# Mutations in a nanobody against an Actinoplanes VOC domain-containing protein

The target is a VOC domain-containing protein from Actinoplanes sp. TBRC 11911.

Target sequence: MQILRTLVRIVVDSLDDSLPLFEDLTDTTGIRFPYREWQIGIAQDFLLVQIPAGTGPAWVIQALCVVDELSETLQTLTDGGAEILRGPTDVPSGRNIIARHSDGMVIEYLLPNADMAKLLQTAG

Starting nanobody, numbered sequentially along the chain: DVQLVESGGGLVQPGGSLRLSCAASGDISDIVVMGWYRQAPGKQRELVATIASDGSTNYADSVKGRFTISRDNAKNTVYLQMNSLRPEDTAVYYCNALEMDEYLSLFHYWGQGTLVTVSS

The predicted pose of the binder on its target:
């Protein structure tokens, strides 16, 4: 089992200020959209969340780890004392597990399908 | 689940225009972004244009001023108007939809792709 790529979630004060910086750092065109009361921005491996002051959620997924295999991933998580919040289950991007680690971090583990893998990797 | 069906690809001369269509069906209530990606042979799939649920749009620098994304909410259809086409725009164009859930997981849905060839 290997972690092939790690995508991060970052809570920001201003998406208008932060997203252009990450677009420049990654040399990519970002995506921006509202979700509920939040504003979401994505540049490559960075997902930025603008949350209204004083209204932040108790938790968000802090990272997405792209893995090459889920059975060993699940075994490693449970052996390490993680709580499985969801999965393994089929999702549009492949199969995933969402786990709360013993330190309180919530991490998504994704085994991507072929289309998602092409988006995440340089085509050969 | 969500199904995406592209149409409108074809062969066009440099400087010409094409309009791509993507019809969405199924459980589309949680779709936050729709858009277009493209992939030339041997290259990475790259973002072309997006339209968010609030109507805001975004474009790759390489297509700004030439391509326009729009949405017909009544038909659940997204369009890409491609003007002033160049040979480097040659690619398979894929419709994409993004779904977000309460855990802030992102899920991608993909169409089958439609080929655009820009050649004299």
């Amino acid at each position: 089992m290997q972690i092939l790529r790690t995508l991060v979630r970052i809570v920001v004060d201003s998406l208008d200020d932060s997203l252009p910086l990450f677009e420049d750092l990654t040399d990519t065109t970002g995506i921006r959209f509202p979700y509920r009361e939040w504003q979401i921005g994505i540049a490559q491996d960075f997902l930025l969340v603008q949350i209204p002051a004083g209204t932040g959620p108790a938790w968000v997924i802090q990272a997405l780890c792209v893995v090459d295999e889920l059975s060993e991933t699940l075994q490693t998580l449970t052996d390490g004392g993680a709580e499985i919040l969801r999965g393994p289950t089929d999702v549009p991007s492949g199969r995933n597990i969402i786990a709360r680690h013993s330190d309180g971090m919530v991490i998504e583990y994704l085994l991507p399908n072929a289309d998602m893998a092409k988006l995440l990797q340089t085509a050969g | 689940d969500v199904q995406l069906v592209e149409s409108g690809g074809g062969l066009v001369q440099p400087g010409g225009s094409l309009r791509l269509s993507c019809a969405a069906s199924g459980d589309i209530s949680d779709i936050v972004v729709m858009g277009w990606y493209r992939q030339a042979p041997g290259k990475q799939r790259e973002l072309v244009a997006t339209i968010a649920s609030d109507g805001s749009t975004n474009y790759a620098d390489s297509v700004k001023g030439r391509f326009t994304i729009s949405r017909d909410n009544a038909k659940n259809t997204v369009y890409l108007q491609m003007n002033s086409l160049r040979p480097e725009d040659t690619a398979v164009y894929y419709c994409n939809a993004l779904e977000m859930d309460e855990y802030l997981s992102l899920f991608h849905y993909w169409g089958q792709g439609t080929l655009v060839t820009v050649s004299s």

All structures and binding effects described here are computed predictions, and none comes from an experiment.

## Step 1: N58S+H108G

N58S+H108G ranks higher than the starting design and becomes the current lead. In CDR2, serine keeps the asparagine's hydrogen bond to the backbone of target G30. In CDR3, glycine gives up the histidine's packing against target M116 and L119 and only grazes target D115.

New contacts form elsewhere: binder Y37 meets target T122, binder L98 meets target L119, and the backbones of binder R45 and target A123 share a hydrogen bond. Removing the histidine may let the target's C-terminal helix and tail settle against the nanobody, although this step isolates neither mutation.

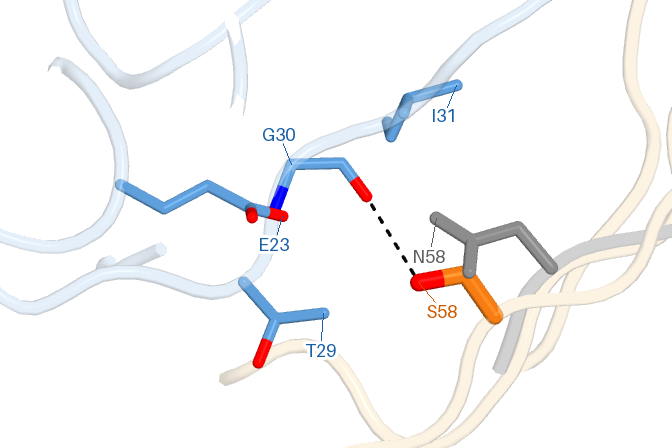
N58S is shown with the old side chain in gray, the new one in orange, and target E23, T29, G30 and I31 in blue. These views use one predicted model apiece and draw its polar contacts as dashes; some don't hold up in repeat predictions, and the text doesn't count them.

## Step 2: Y59F+Y109E

With Y59F+Y109E, predicted affinity falls, so the current lead stays. Binder position 59, in CDR2, only brushes target T29, with or without its hydroxyl. In CDR3, a tyrosine in marginal contact with target D115 becomes a glutamate, bringing two negative charges close together. Repulsion is a plausible cause, but Y59F may also contribute.

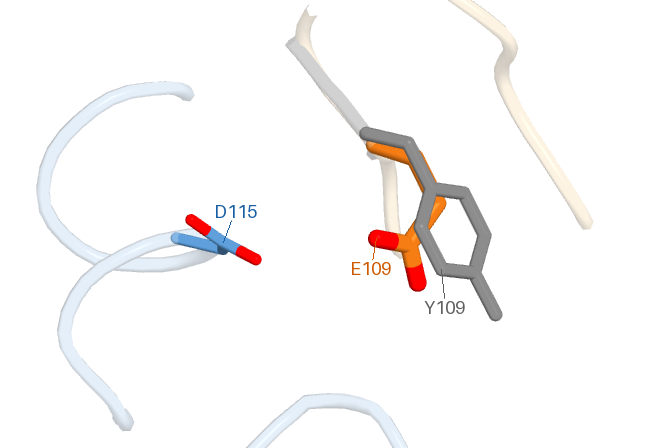
Y109E is shown beside target D115.

## Step 3: V32L+Y103P

V32L+Y103P ranks far lower and is discarded. In the current lead, V32 of CDR1 rests against target F33, while Y103 of CDR3 hydrogen-bonds to target R86 and lies against target I98. The variant cannot be placed reliably on the target. Proline may distort CDR3 as well as removing the tyrosine's contacts, or the larger leucine may crowd target F33.

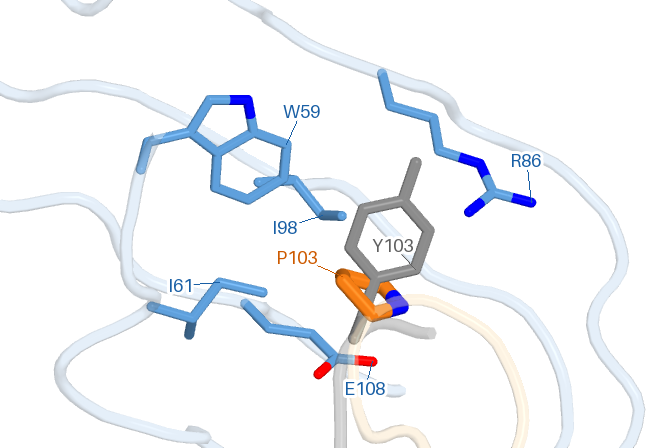
Y103P is shown with target W59, I61, R86, I98 and E108.

## Step 4: Y59R+L106T

Y59R+L106T is predicted to impair binding and is not kept. Arginine at binder position 59 remains peripheral to target T29. In CDR3, L106 packs against target I42, whereas the shorter, more polar threonine only skims that residue and target R9, L47 and S93. Binder Y37, R45 and S58 also lose their respective contacts with target T122, A123 and G30. Poorer filling of a hydrophobic patch may loosen the wider interface, though the two mutations cannot be separated.

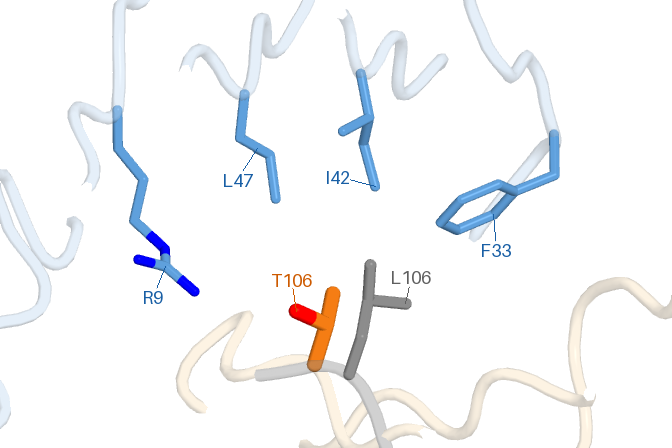
L106T is shown among target R9, F33, I42 and L47.

## Step 5: T50L

T50L leaves predicted affinity about the same, and the current lead keeps threonine. Either side chain at this CDR2 position sits against target I31. Binder D30 and M100 gain contacts with target Y35, and binder W110 reaches target T122. Meanwhile, binder L47 loses target T29, and binder S58 and D101 lose hydrogen bonds to target G30 and Y35. The gains and losses appear to cancel.

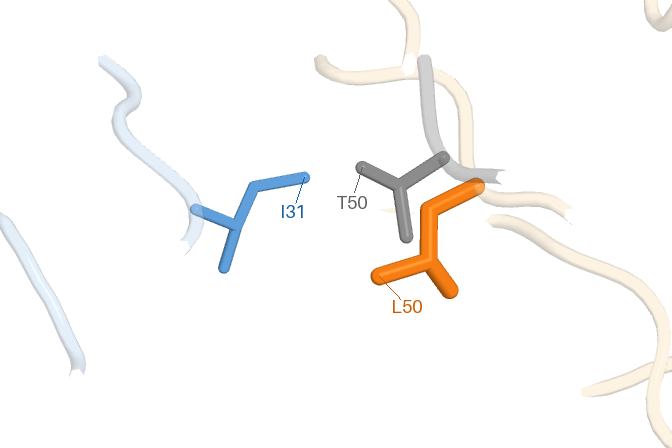
T50L is shown next to target I31.

## Step 6: F107Y

F107Y ranks about level with the current lead and is not adopted. Both aromatic rings at this CDR3 position lie against target loop residues P92 and S93. The added hydroxyl finds no new partner, which suggests that the ring provides the useful contact.

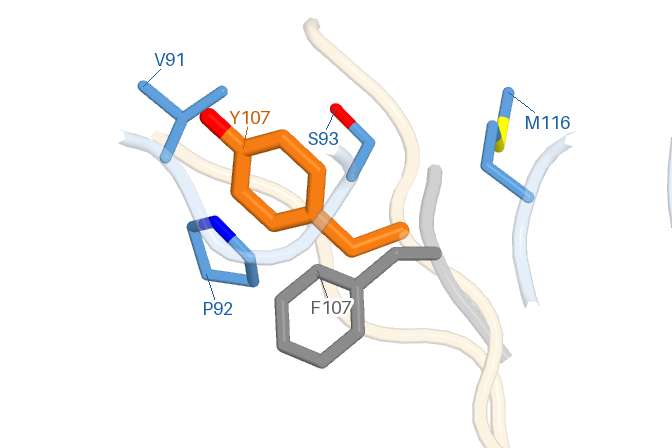
F107Y is shown with target V91, P92, S93 and M116.

## Step 7: G108N

Predicted affinity decreases with G108N, so glycine stays. The faint contact between this CDR3 position and target D115 disappears, and asparagine makes no lasting replacement. The contacts gained in step 1, from binder Y37, R45 and L98 to target T122, A123 and L119, are also lost. This single mutation supports the inference that glycine, through its small size or backbone freedom, accommodates the target's C-terminal segment.

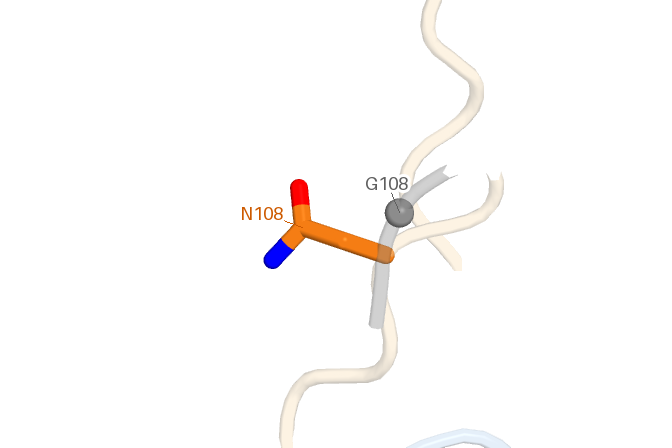
G108N is shown with no target residue near enough to be drawn.

## Step 8: S56R

S56R is predicted to boost binding and joins N58S+H108G in the current lead. Serine at this CDR2 position has no consistent contact with the target, whereas arginine reaches target R32 and packs against it. Two positive charges come close, but arginines can stack their flat guanidinium groups and make contact through their aliphatic stems. The added packing may outweigh the repulsion.

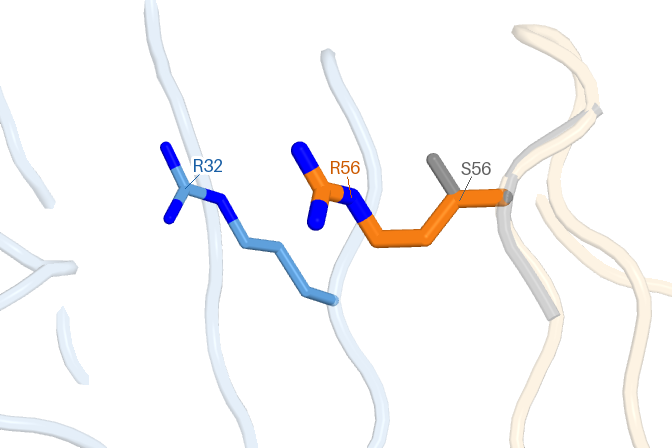
S56R is shown beside target R32.

## Step 9: V33A

With V33A, predicted affinity is essentially unchanged, and valine is retained. This CDR1 valine touches target I31 and F33, while the smaller alanine reaches only the latter. Its contact with target I31 therefore seems dispensable, perhaps because binder T50 also covers that residue.

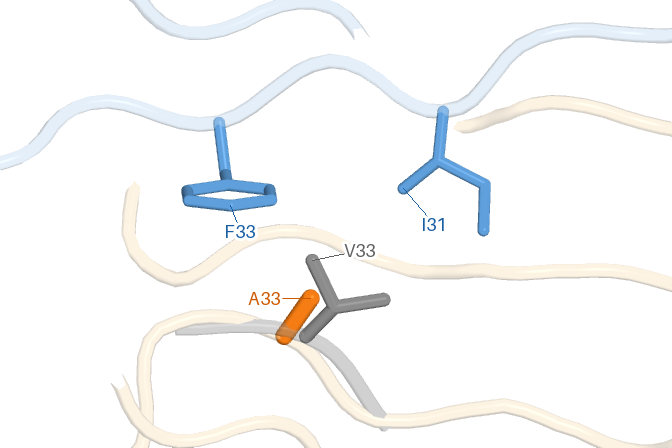
V33A is shown with target I31 and F33.

## Step 10: G108D

G108D is predicted to diminish binding sharply and is rejected. In the current lead, the glycine lies at the edge of contact with target D115, M116 and L119. Aspartate holds none of these contacts. Binder Y37 and L98 lose target T122 and L119, and binder W110 loses its hydrogen bond to the backbone of target D115.

New packing of binder L106 with target L47, and of binder Y109 with target P92, does not compensate. As with asparagine, a side chain here seems to unsettle the target's helix, and a negative charge in the vicinity of target D115 may add to the cost.

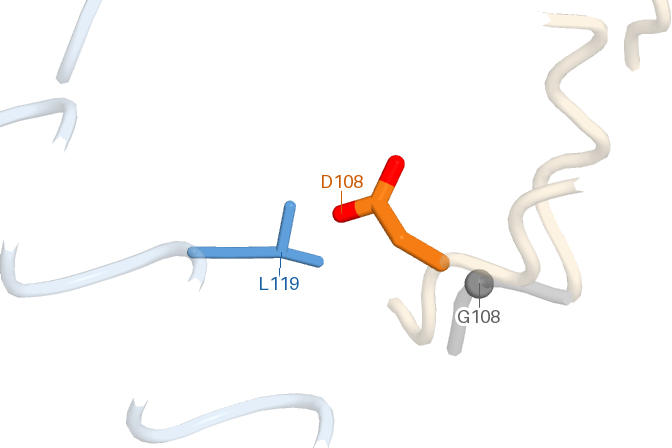
G108D is shown with target L119.

## Step 11: R56N+S105Y

Predicted affinity falls steeply with R56N+S105Y, and neither mutation is kept. Asparagine retains only a trace of the arginine's contact with target R32. In CDR3, tyrosine preserves the serine's hydrogen bond to target E108, adds one to target N96, and packs against target V91, S93 and E108. Binder E102 also gains a salt bridge to target R36.

However, binder L104 replaces Y103 against target W59, and binder W110 loses both its packing and its hydrogen bond with target D115. The bulky ring may win local contacts by shifting the rest of the loop, although R56N could share responsibility.

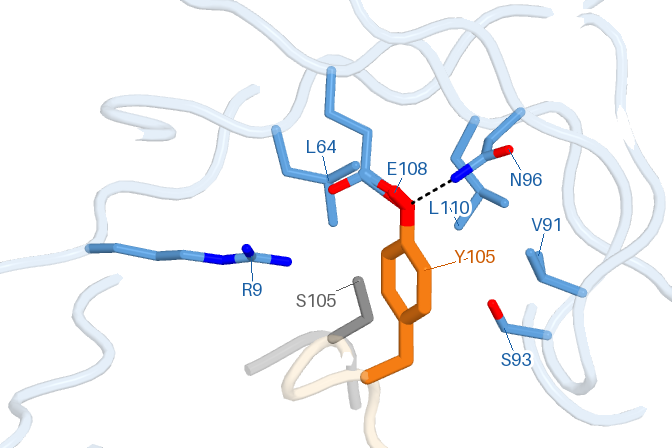
S105Y is shown among target residues including V91, S93, N96 and E108.

## Step 12: R56I

R56I ranks about the same as the current lead, which keeps arginine. Isoleucine makes only glancing contact with target R32, but it also removes the pairing of like charges. Less packing and less repulsion may offset each other, so the benefit in step 8 does not appear to require a positive charge.

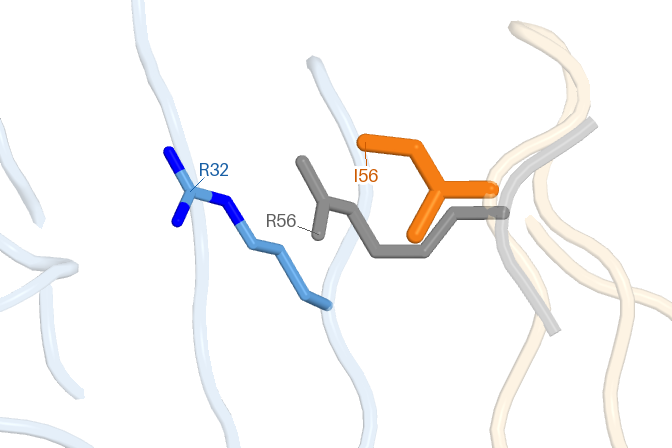
R56I is shown next to target R32.

## Step 13: E99L

Predicted affinity rises with E99L, and the mutation is carried into the current lead. Neither glutamate nor leucine at this CDR3 position touches the target persistently, so the contacts do not explain the result. An indirect effect on loop conformation or overall charge is possible.

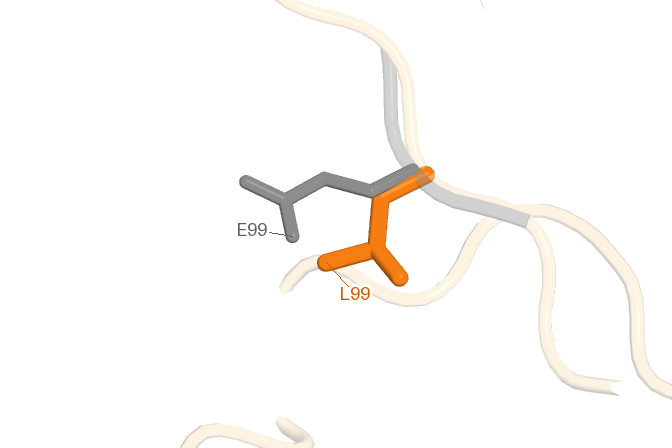
E99L is shown without target residues, as none lies close enough.

## Step 14: S53L+Y103E

S53L+Y103E has little effect on predicted affinity, and the current lead stands. In CDR2, leucine loses the serine's light touch on target P34. In CDR3, the tyrosine's packing against target W59, R86 and I98 gives way to a glutamate that contacts target I61 and forms a salt bridge with target R86. Binder L47 also gains contact with target I31. Charge pairing may substitute for aromatic packing here, although Y103E is not tested alone.

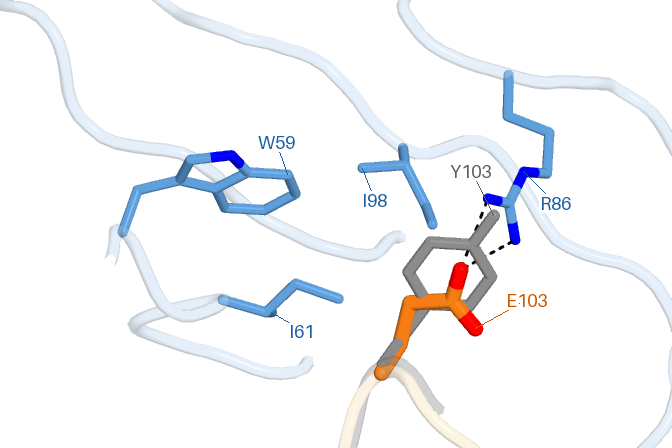
Y103E is shown with target W59, I61, R86 and I98.

## Step 15: L104I

Predicted affinity holds roughly steady with L104I, which is not adopted. Both isomers at this CDR3 position hydrogen-bond through their backbone to target R9 and nestle against target W38 and V49. Isoleucine loses the packing with target Y35, and binder E102 loses its backbone hydrogen bond to that residue. The site seems to tolerate different branching when the side chain stays hydrophobic.

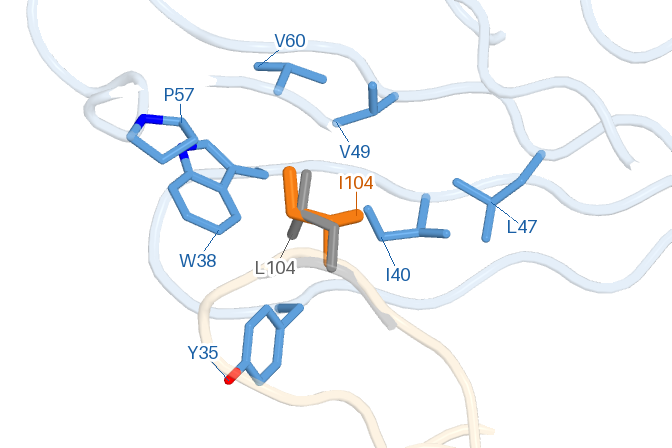
L104I is shown among target residues including Y35, W38 and V49.

## Step 16: Y59D+L98R

Y59D+L98R ranks far lower than the current lead and is discarded. Before the change, binder Y59 only brushes target T29, while L98 of CDR3 packs against target L119. No dependable binding arrangement emerges for the variant. Placing a long, charged side chain in a hydrophobic contact is a likely cause, but an effect of Y59D cannot be excluded.

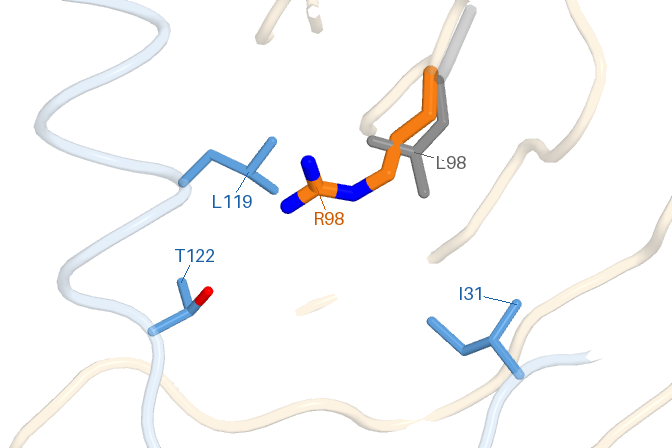
L98R is shown laid onto the earlier design's pose, with target I31, L119 and T122.

## The design with S56R+N58S+E99L+H108G

The best design overall carries S56R+N58S+E99L+H108G. It ranks far higher than the starting nanobody, and its interface is predicted with confidence.

Final sequence: DVQLVESGGGLVQPGGSLRLSCAASGDISDIVVMGWYRQAPGKQRELVATIASDGRTSYADSVKGRFTISRDNAKNTVYLQMNSLRPEDTAVYYCNALLMDEYLSLFGYWGQGTLVTVSS

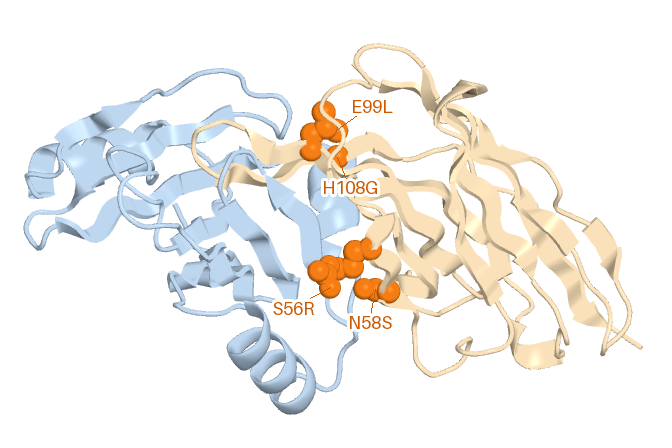
The final complex is shown with the target in pale blue, the binder in pale orange, and the side chains that differ from the start as orange spheres.

## What the predictions favor for this target

The predictions favor a largely hydrophobic CDR3 secured by hydrogen bonds. Binder M100, L104 and L106 supply nonpolar side chains to the target's strand residues F33, Y35, W38, I40, I42 and V49, while the loop's backbone bonds to target Y35 and R9. The small, polar binder S105 pairs with target E108. Either phenylalanine or tyrosine suits binder position 107, against target P92 and S93. Binder position 103 can engage target R86 with tyrosine or, apparently, glutamate.

Along the target's C-terminal segment, the favored arrangement is glycine at binder position 108, with binder L98 and framework residues Y37 and W110 providing the packing. Across target residues 30 to 34, mostly compact CDR1 and CDR2 side chains carry the contact, with some latitude in size at binder positions 33 and 50. Arginine ranks above serine at binder position 56, and isoleucine does about as well. Leucine is preferred to glutamate at binder position 99, despite lacking a direct contact.

The clearest changes to avoid are asparagine and especially aspartate at binder position 108. Paired mutations give less certain warnings against the binder changes V32L, R56N, L98R, Y103P, S105Y, L106T and Y109E, and against replacing Y59, which is never changed alone. Overall, the predictions favor keeping both the target's hydrophobic strands and its C-terminal helix engaged over adding local contacts at the expense of either.